The target is the chi subunit of DNA polymerase III from Gammaproteobacteria.

Target sequence: MNAIFWILSDQQQAPAHAKAANVTAHIHYACVLAADLYRQNKKLLIGVENQDQAHIVDDWLWQFEADRFIPHNLPGEGPHYGSPVEINWEPSQQRRGCFVNMCQTLPDYVGKLKGVNEWHDFVPNDDVGKAAARERYKLLKQAGFNLTTNQIPDSIV

Starting minibinder: GFLTWAQFELAKDGTVKAQVATKDGVLLGRPAEFEPFQDQLREVLEKVVAKLDDDEEPEKKRITGADLTDEALKALDEIVKAALKAAQ

Here is the predicted structure of the unmutated complex.
């Protein structure tokens, strides 16, 4: 299983429209990544810690690209066979090849995720977030994931 | 009905955003798909919102299939059929 850690450098900030909506660079780039995976015809789960975080991501997916549409749903919503993008704080009932992790600690349900072959994670630019990301990186490496890191492009943030 | 799933967002300025799925599994939600139908969508959804809770006036109101009457669903089915045809 492959894992990519997307790095937000210390100088990168949320774009103006995300700042105006009180959306962090982390949440904004997670939405950008979700849109990119959707455009590659991939199904994904955005793993969040709780319902409040899920609603923040859901609201931003509606707004962040004014001319685009990213089909997505929260638990208990969605078309019959599910949307390409699901946001959940529990394991998905559907097989999804991509997992986009927004949780600070690895979620307890990681072992219940079926069909995941792409793990996407983040290194935020605050000290607490960096330390938490380092722990997730270590745990995924111990679990046998093939880990890579990528810099988030300046053109996105 | 024609729609198997629908969500709408009605802003205070009257702008409507939508995510919908049809019986055939087609997903619509691009702003350009619904731009010609904004007045029709707003008219239906404002009536739905007026029948819900008066106590809160949020800047944006999320409207789900559970909020919709049969009358509203029939109107929205026709609007989305027209939007789908126009997008082809």
């Amino acid at each position: 299983m492959n894992a990519i850690f997307w790095i937000l450098s210390d100088q990168q900030q949320a774009p103006a429209h995300a700042k105006a909506a009180n959306v962090t660079a982390h949440i904004h780039y997670a939405c950008v990544l979700a849109a990119d995976l959707y455009r590659q015809n991939k199904k994904l789960l955005i793993g969040v810690e709780n319902q409040d975080q899920a609603h923040i991501v859901d609201d931003w997916l509606w707004q962040f690209e004014a001319d685009r549409f990213i089909p997505h749903n929260l638990p208990g919503e969605g078309p019959h066979y599910g949307s390409p993008v699901e946001i959940n704080w529990e394991p998905s009932q559907q097989r999804r090849g991509c997992f986009v992790n927004m949780c600070q600690t690895l979620p307890d349900y990681v072992g219940k995720l079926k069909g995941v072959n792409e793990w996407h994670d983040f290194v935020p630019n605050d000290d607490v977030g960096k330390a938490a990301a380092r722990e997730r990186y270590k745990l995924l490496k111990q679990a046998g994931f093939n880990l890579t890191t990528n810099q988030i492009p300046d053109s996105i943030v | 009905g024609f729609l198997t799933w629908a969500q709408f967002e009605l802003a205070k300025d009257g702008t409507v955003k939508a995510q919908v799925a049809t019986k055939d599994g087609v997903l619509l939600g691009r702003p350009a798909e619904f731009e010609p139908f904004q007045d029709q969508l707003r008219e239906v959804l404002e009536k739905v919102v007026a029948k819900l809770d008066d106590d809160e006036e949020p800047e944006k109101k999320r409207i789900t299939g559970a909020d919709l009457t049969d009358e509203a669903l029939k109107a929205l089915d026709e609007i989305v059929k027209a939007a789908l045809k126009a997008a082809q």

All structures here are computer models, and every effect on binding is predicted from them rather than measured.

Q19T, set against the starting sequence, leaves a large predicted advantage with the parent. Q19, on the binder's second strand, lies against target W62 and F69 and hydrogen bonds to the backbone of target H72. With threonine, no reliable binding arrangement emerges. Threonine is polar too, but its short, branched side chain probably cannot reach far enough to do the same work.

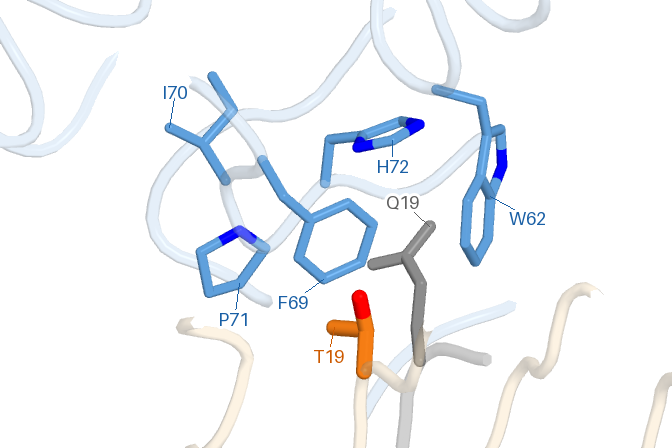
Q19T beside target W62, F69 and H72, with the old side chain in gray, the new one in orange and the target's residues in blue. In every panel, a dashed line is a polar contact in that particular model; the text goes by what most predictions agree on, which may be fewer bonds.

Carrying Q7R/A11D, the binder is predicted to bind worse than the parent sequence. Both swaps lie on the first strand. Q7 rests on target W62 and hydrogen bonds to target E77. Arginine touches both, forms salt bridges with target D58 and E77, and hydrogen bonds to target H72. Position 11 has no lasting contact before or after. The new charge pairs look attractive, but binder R62 loses its packing against target W62, which may offset them. This variant cannot separate the two swaps.

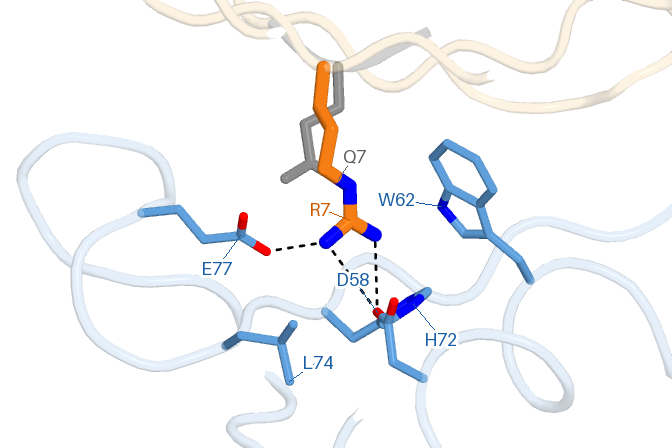
Q7R beside target D58, W62, H72 and E77.

With W5F in place, predicted binding falls sharply. W5, on the binder's first strand, lies over target G78 and P79, where a broad ring can cover backbone and proline surface. The variant cannot be placed on the target with confidence. Phenylalanine is smaller and lacks the indole NH, so aromatic character alone appears insufficient.

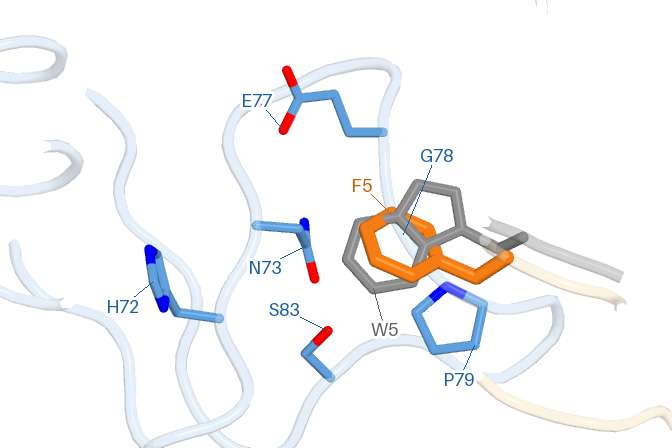
W5F laid onto the parent's pose, near target H72, G78 and P79.

A18I/G29P compares very poorly with the parent sequence in predicted binding. A18, on the binder's second strand, only grazes target W62 and F69, and G29, in a loop, brushes that same F69. The variant has no dependable pose. Isoleucine adds bulk and proline restricts a flexible backbone, so either could disturb the binder's shape.

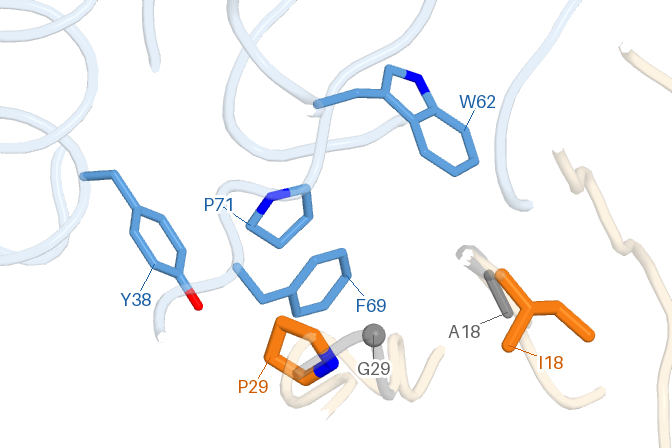
A18I/G29P laid onto the parent's pose, near target W62 and F69.

Carrying F8Y, the binder is expected to bind far worse than its parent. F8, on the first strand, makes only glancing contact with target W62, yet adding a hydroxyl leaves the model without a convincing complex. So faint a contact does not explain the loss. The phenylalanine may matter more for supporting the binder's own fold.

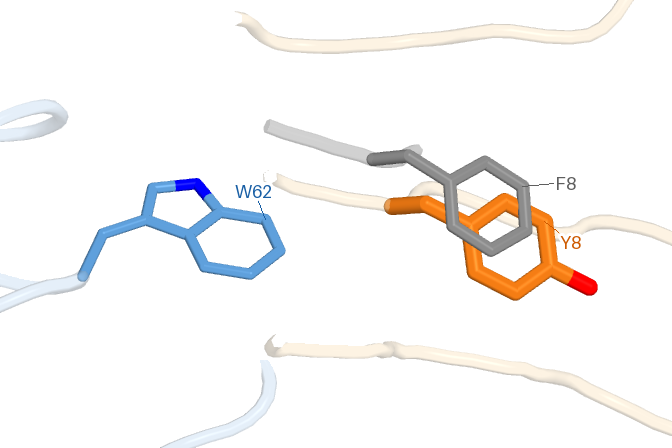
F8Y beside target W62.

With G65W/A66S in place, predicted binding rises. Both positions lie in a binder loop, and neither holds a steady contact with the target before or after, so direct contacts do not account for the gain. Replacing glycine may restrict the loop's motion, although neither swap is tested alone. Both pass into the parent sequence.

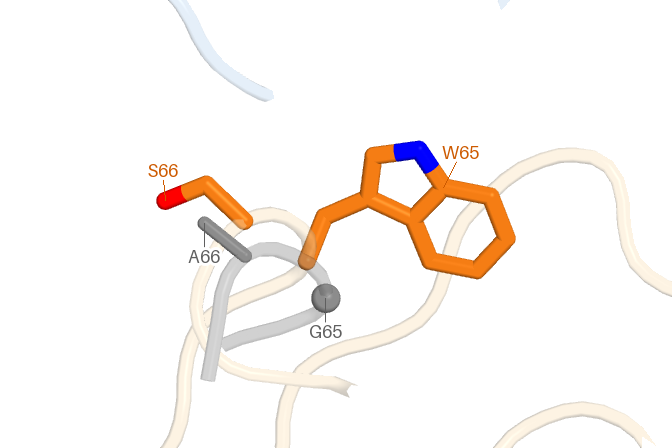
G65W/A66S, with no target residue close enough to be drawn.

F8L versus this new parent gives the parent a wide predicted lead. The marginal contact between binder F8 and target W62 again gives way to an unresolved pose. Leucine keeps the hydrophobicity but loses the ring, whereas tyrosine keeps the ring and adds polarity. Together they suggest a site, perhaps within the binder itself, closely fitted to phenylalanine.

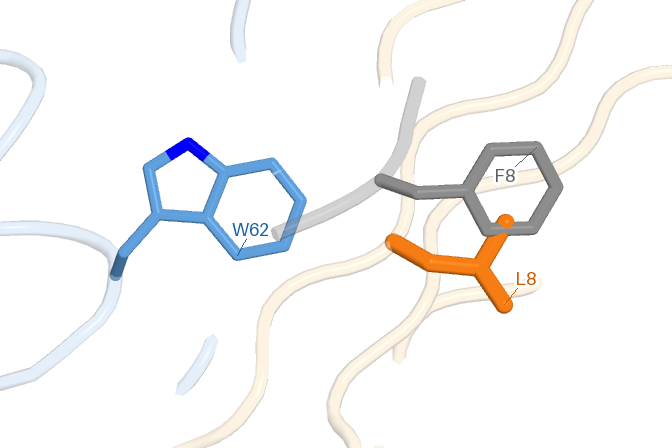
F8L beside target W62.

Carrying K17Q/T64V, the binder is predicted to bind far better than the parent sequence. K17, on the second strand, packs against target W62 and hydrogen bonds to its backbone. Glutamine keeps only the packing. In the loop, T64 has no steady partner, while valine, similar in shape but nonpolar, settles against target E77.

The binder also shifts on the target. Its W5 leaves target E77 and G78 and gains target F69 and P71, the backbone of its T4 hydrogen bonds to target Y81, and its Q7 releases target E77. The gain plausibly comes from this new seating, with tryptophan on a more hydrophobic patch, but it cannot be assigned to either swap. Both are carried forward.

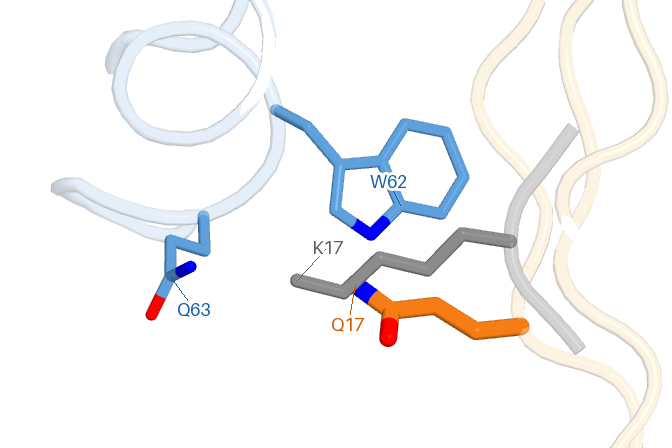
K17Q beside target W62 and Q63.

With Q7N/L28F in place, computed binding drops steeply. In the parent, binder Q7 lies on target W62 and hydrogen bonds to the backbone of target H72, while L28, on the third strand, just reaches target F69. No trustworthy pose is found for the variant. Asparagine offers the same amide on a shorter stem and may fall short of that backbone, though the bulkier ring at 28 could also be responsible.

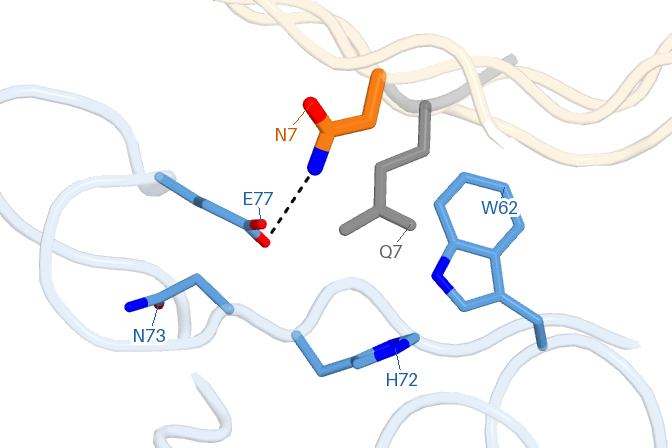
Q7N beside target W62, H72 and E77.

Q7R alone, measured against the parent only in the model, is at a large disadvantage in predicted binding. Arginine again pairs with target D58 and E77, packs on target W62 and E77, and hydrogen bonds to target H72. However, the pose moves. Binder W5 returns from target F69 and P71 to E77 and G78, binder T4 loses its bond to target Y81, and binder E9 comes close to the like charge of target D59. The salt bridges seem to be bought at the cost of the better seating.

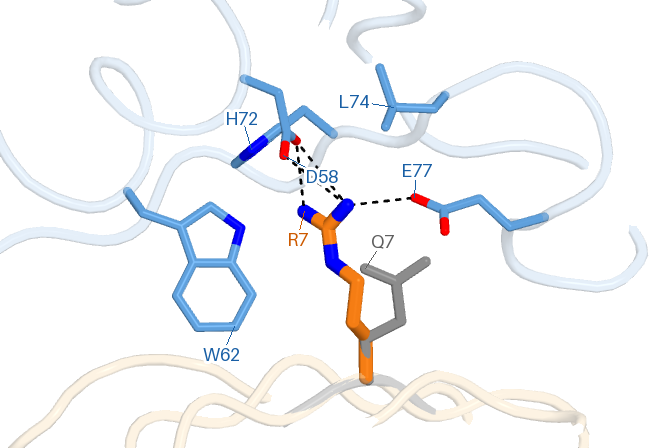
Q7R near target D58, W62, H72 and E77, with the parent binder laid onto the variant's pose.

Carrying T4S/Q7K, the binder is modelled to bind much worse than the parent sequence, and its position on the target becomes uncertain. Binder T4 bonds to target Y81 through its backbone, which serine could also do, although serine favors a strand less. Lysine removes the amide that binder Q7 presents to the backbone of target H72. The result fits a preference for glutamine at 7, without excluding a cost at 4.

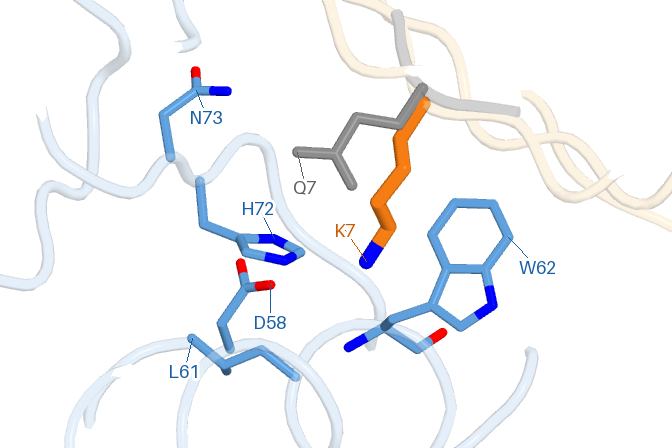
Q7K laid onto the parent's pose, near target D58, W62 and H72.

With Q19K in place, predicted binding improves. In this parent, binder Q19 packs against target W62 and F69 and hydrogen bonds to the backbone of that W62. Lysine makes the same contacts, so they do not by themselves explain the gain. Its long carbon chain may lie well along the rings while its charged amine meets the backbone carbonyl. A need for reach would also fit the earlier result with threonine. K19 joins the parent sequence.

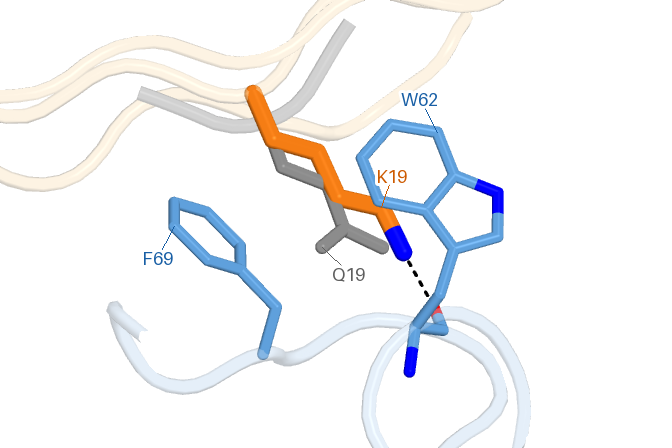
Q19K beside target W62 and F69.

L27V/R30K versus the updated parent leaves the predicted advantage with the parent. L27, on the binder's third strand, spans target Y38, F69 and P71, but valine reaches only F69. Loop residue R30 hydrogen bonds to the backbone of target D67, whereas lysine merely rests against that residue. Binder W5 also gains contact with target P79 but loses its bond to the backbone of target H72. Either swap could contribute, since each gives up an interaction.

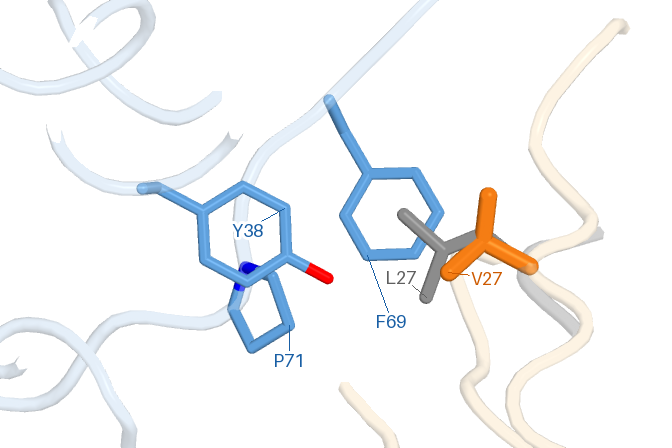
L27V beside target Y38, F69 and P71.

Carrying L27F, the binder is expected to bind less well than the parent sequence. Despite its size, phenylalanine also keeps only target F69 of leucine's partners. Binder W5 again loses its bond to the backbone of target H72, now touching target P79 and hydrogen bonding to target S83. A flat, rigid ring apparently fits this patch less well than leucine's forked tip.

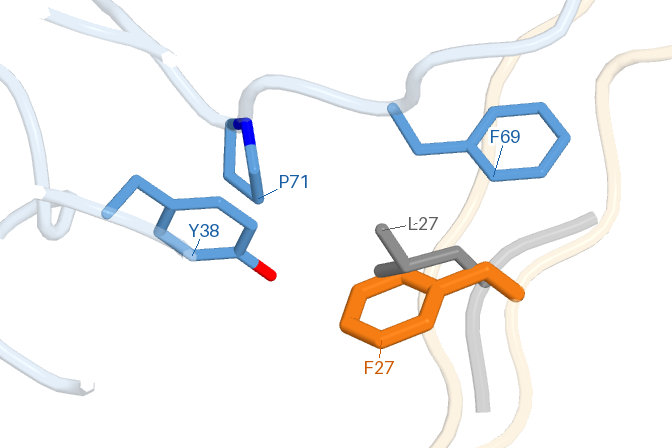
L27F beside target Y38, F69 and P71.

With Q7E/R62Y in place, predicted binding falls a long way, and no credible complex is obtained. R62, on the binder's fourth strand, forms salt bridges with target D58 and D59 and lies against target W62. Tyrosine cannot supply that charge pairing. Glutamate at 7 cannot donate a hydrogen bond as glutamine does, and it brings negative charge toward an acidic surface. Both swaps are plausible causes.

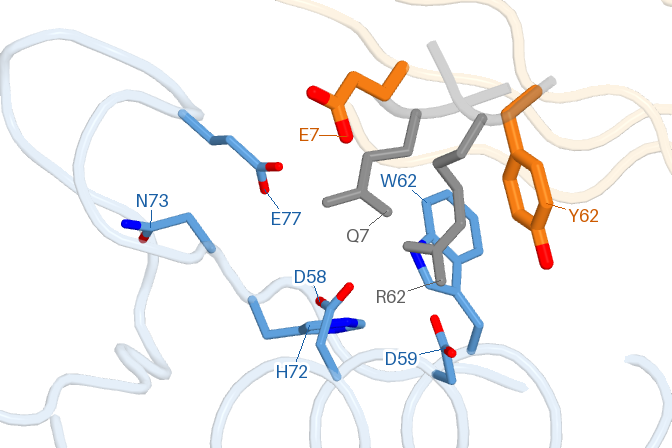
Q7E/R62Y near target D58, D59, W62, H72 and E77.

L27I, compared with the parent sequence, comes second in predicted binding. Isoleucine has the same atoms as leucine but branches nearer the backbone, and it holds target F69 while losing target Y38 and P71. All the replacements at 27 lose these same partners, which points to shape, more than size or hydrophobicity, as the requirement.

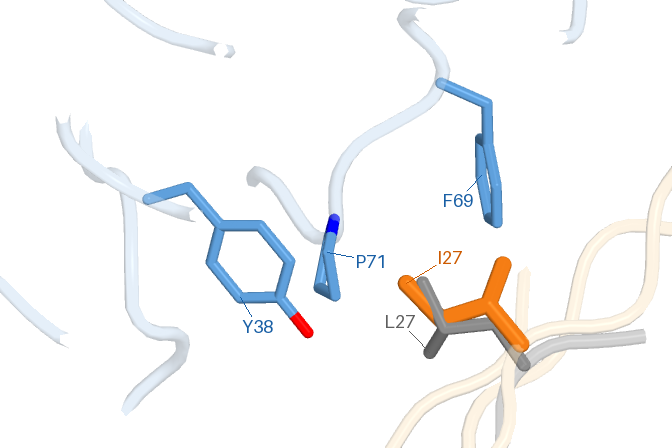
L27I beside target Y38, F69 and P71.

The best design overall carries K17Q/Q19K/T64V/G65W/A66S. It is predicted to bind far better than the starting sequence, and its interface is modelled with confidence.

Final sequence: GFLTWAQFELAKDGTVQAKVATKDGVLLGRPAEFEPFQDQLREVLEKVVAKLDDDEEPEKKRIVWSDLTDEALKALDEIVKAALKAAQ

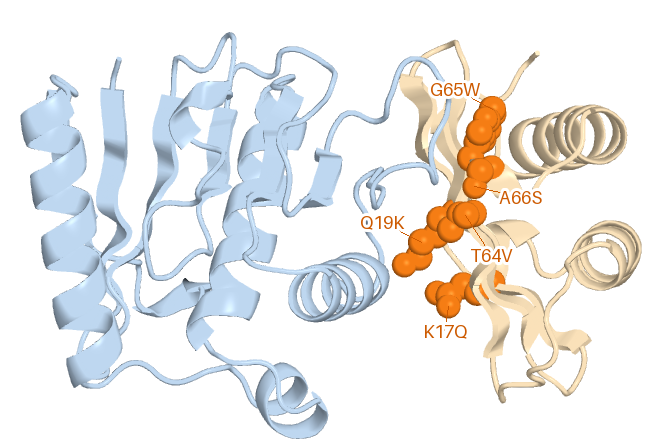
The whole final complex, with the target in pale blue, the binder in pale orange and the side chains that differ from the start as orange spheres.

The predictions favor a binder that covers target W62 and the neighboring F69 and P71 while hydrogen bonding to exposed backbone. Binder Q7, E9, Q17, K19 and R62 all lie against target W62. Position 7 does best with a neutral glutamine that reaches the backbone of target H72, and position 19 with a long lysine that bonds to the backbone of target W62. Position 5 favors tryptophan, which packs on target F69, P71 and H72 and hydrogen bonds to H72 and N73. Position 27 favors leucine, spanning target Y38, F69 and P71.

Around this center, the favored design keeps arginine at 62 for target D58 and D59, arginine at 30 for the backbone of target D67, and a backbone bond from T4 to target Y81. Its V64, W65 and S66 lie along the target loop from G76 to P79, with both W65 and S66 making backbone-to-backbone bonds to E77, although their separate contributions are untested.

The predictions argue against a smaller ring at binder position 5, a short side chain at 19, early branching or a ring at 27, and replacing F8 just because it scarcely meets the target. They also disfavor arginine at 7, where added salt bridges accompany weaker computed binding.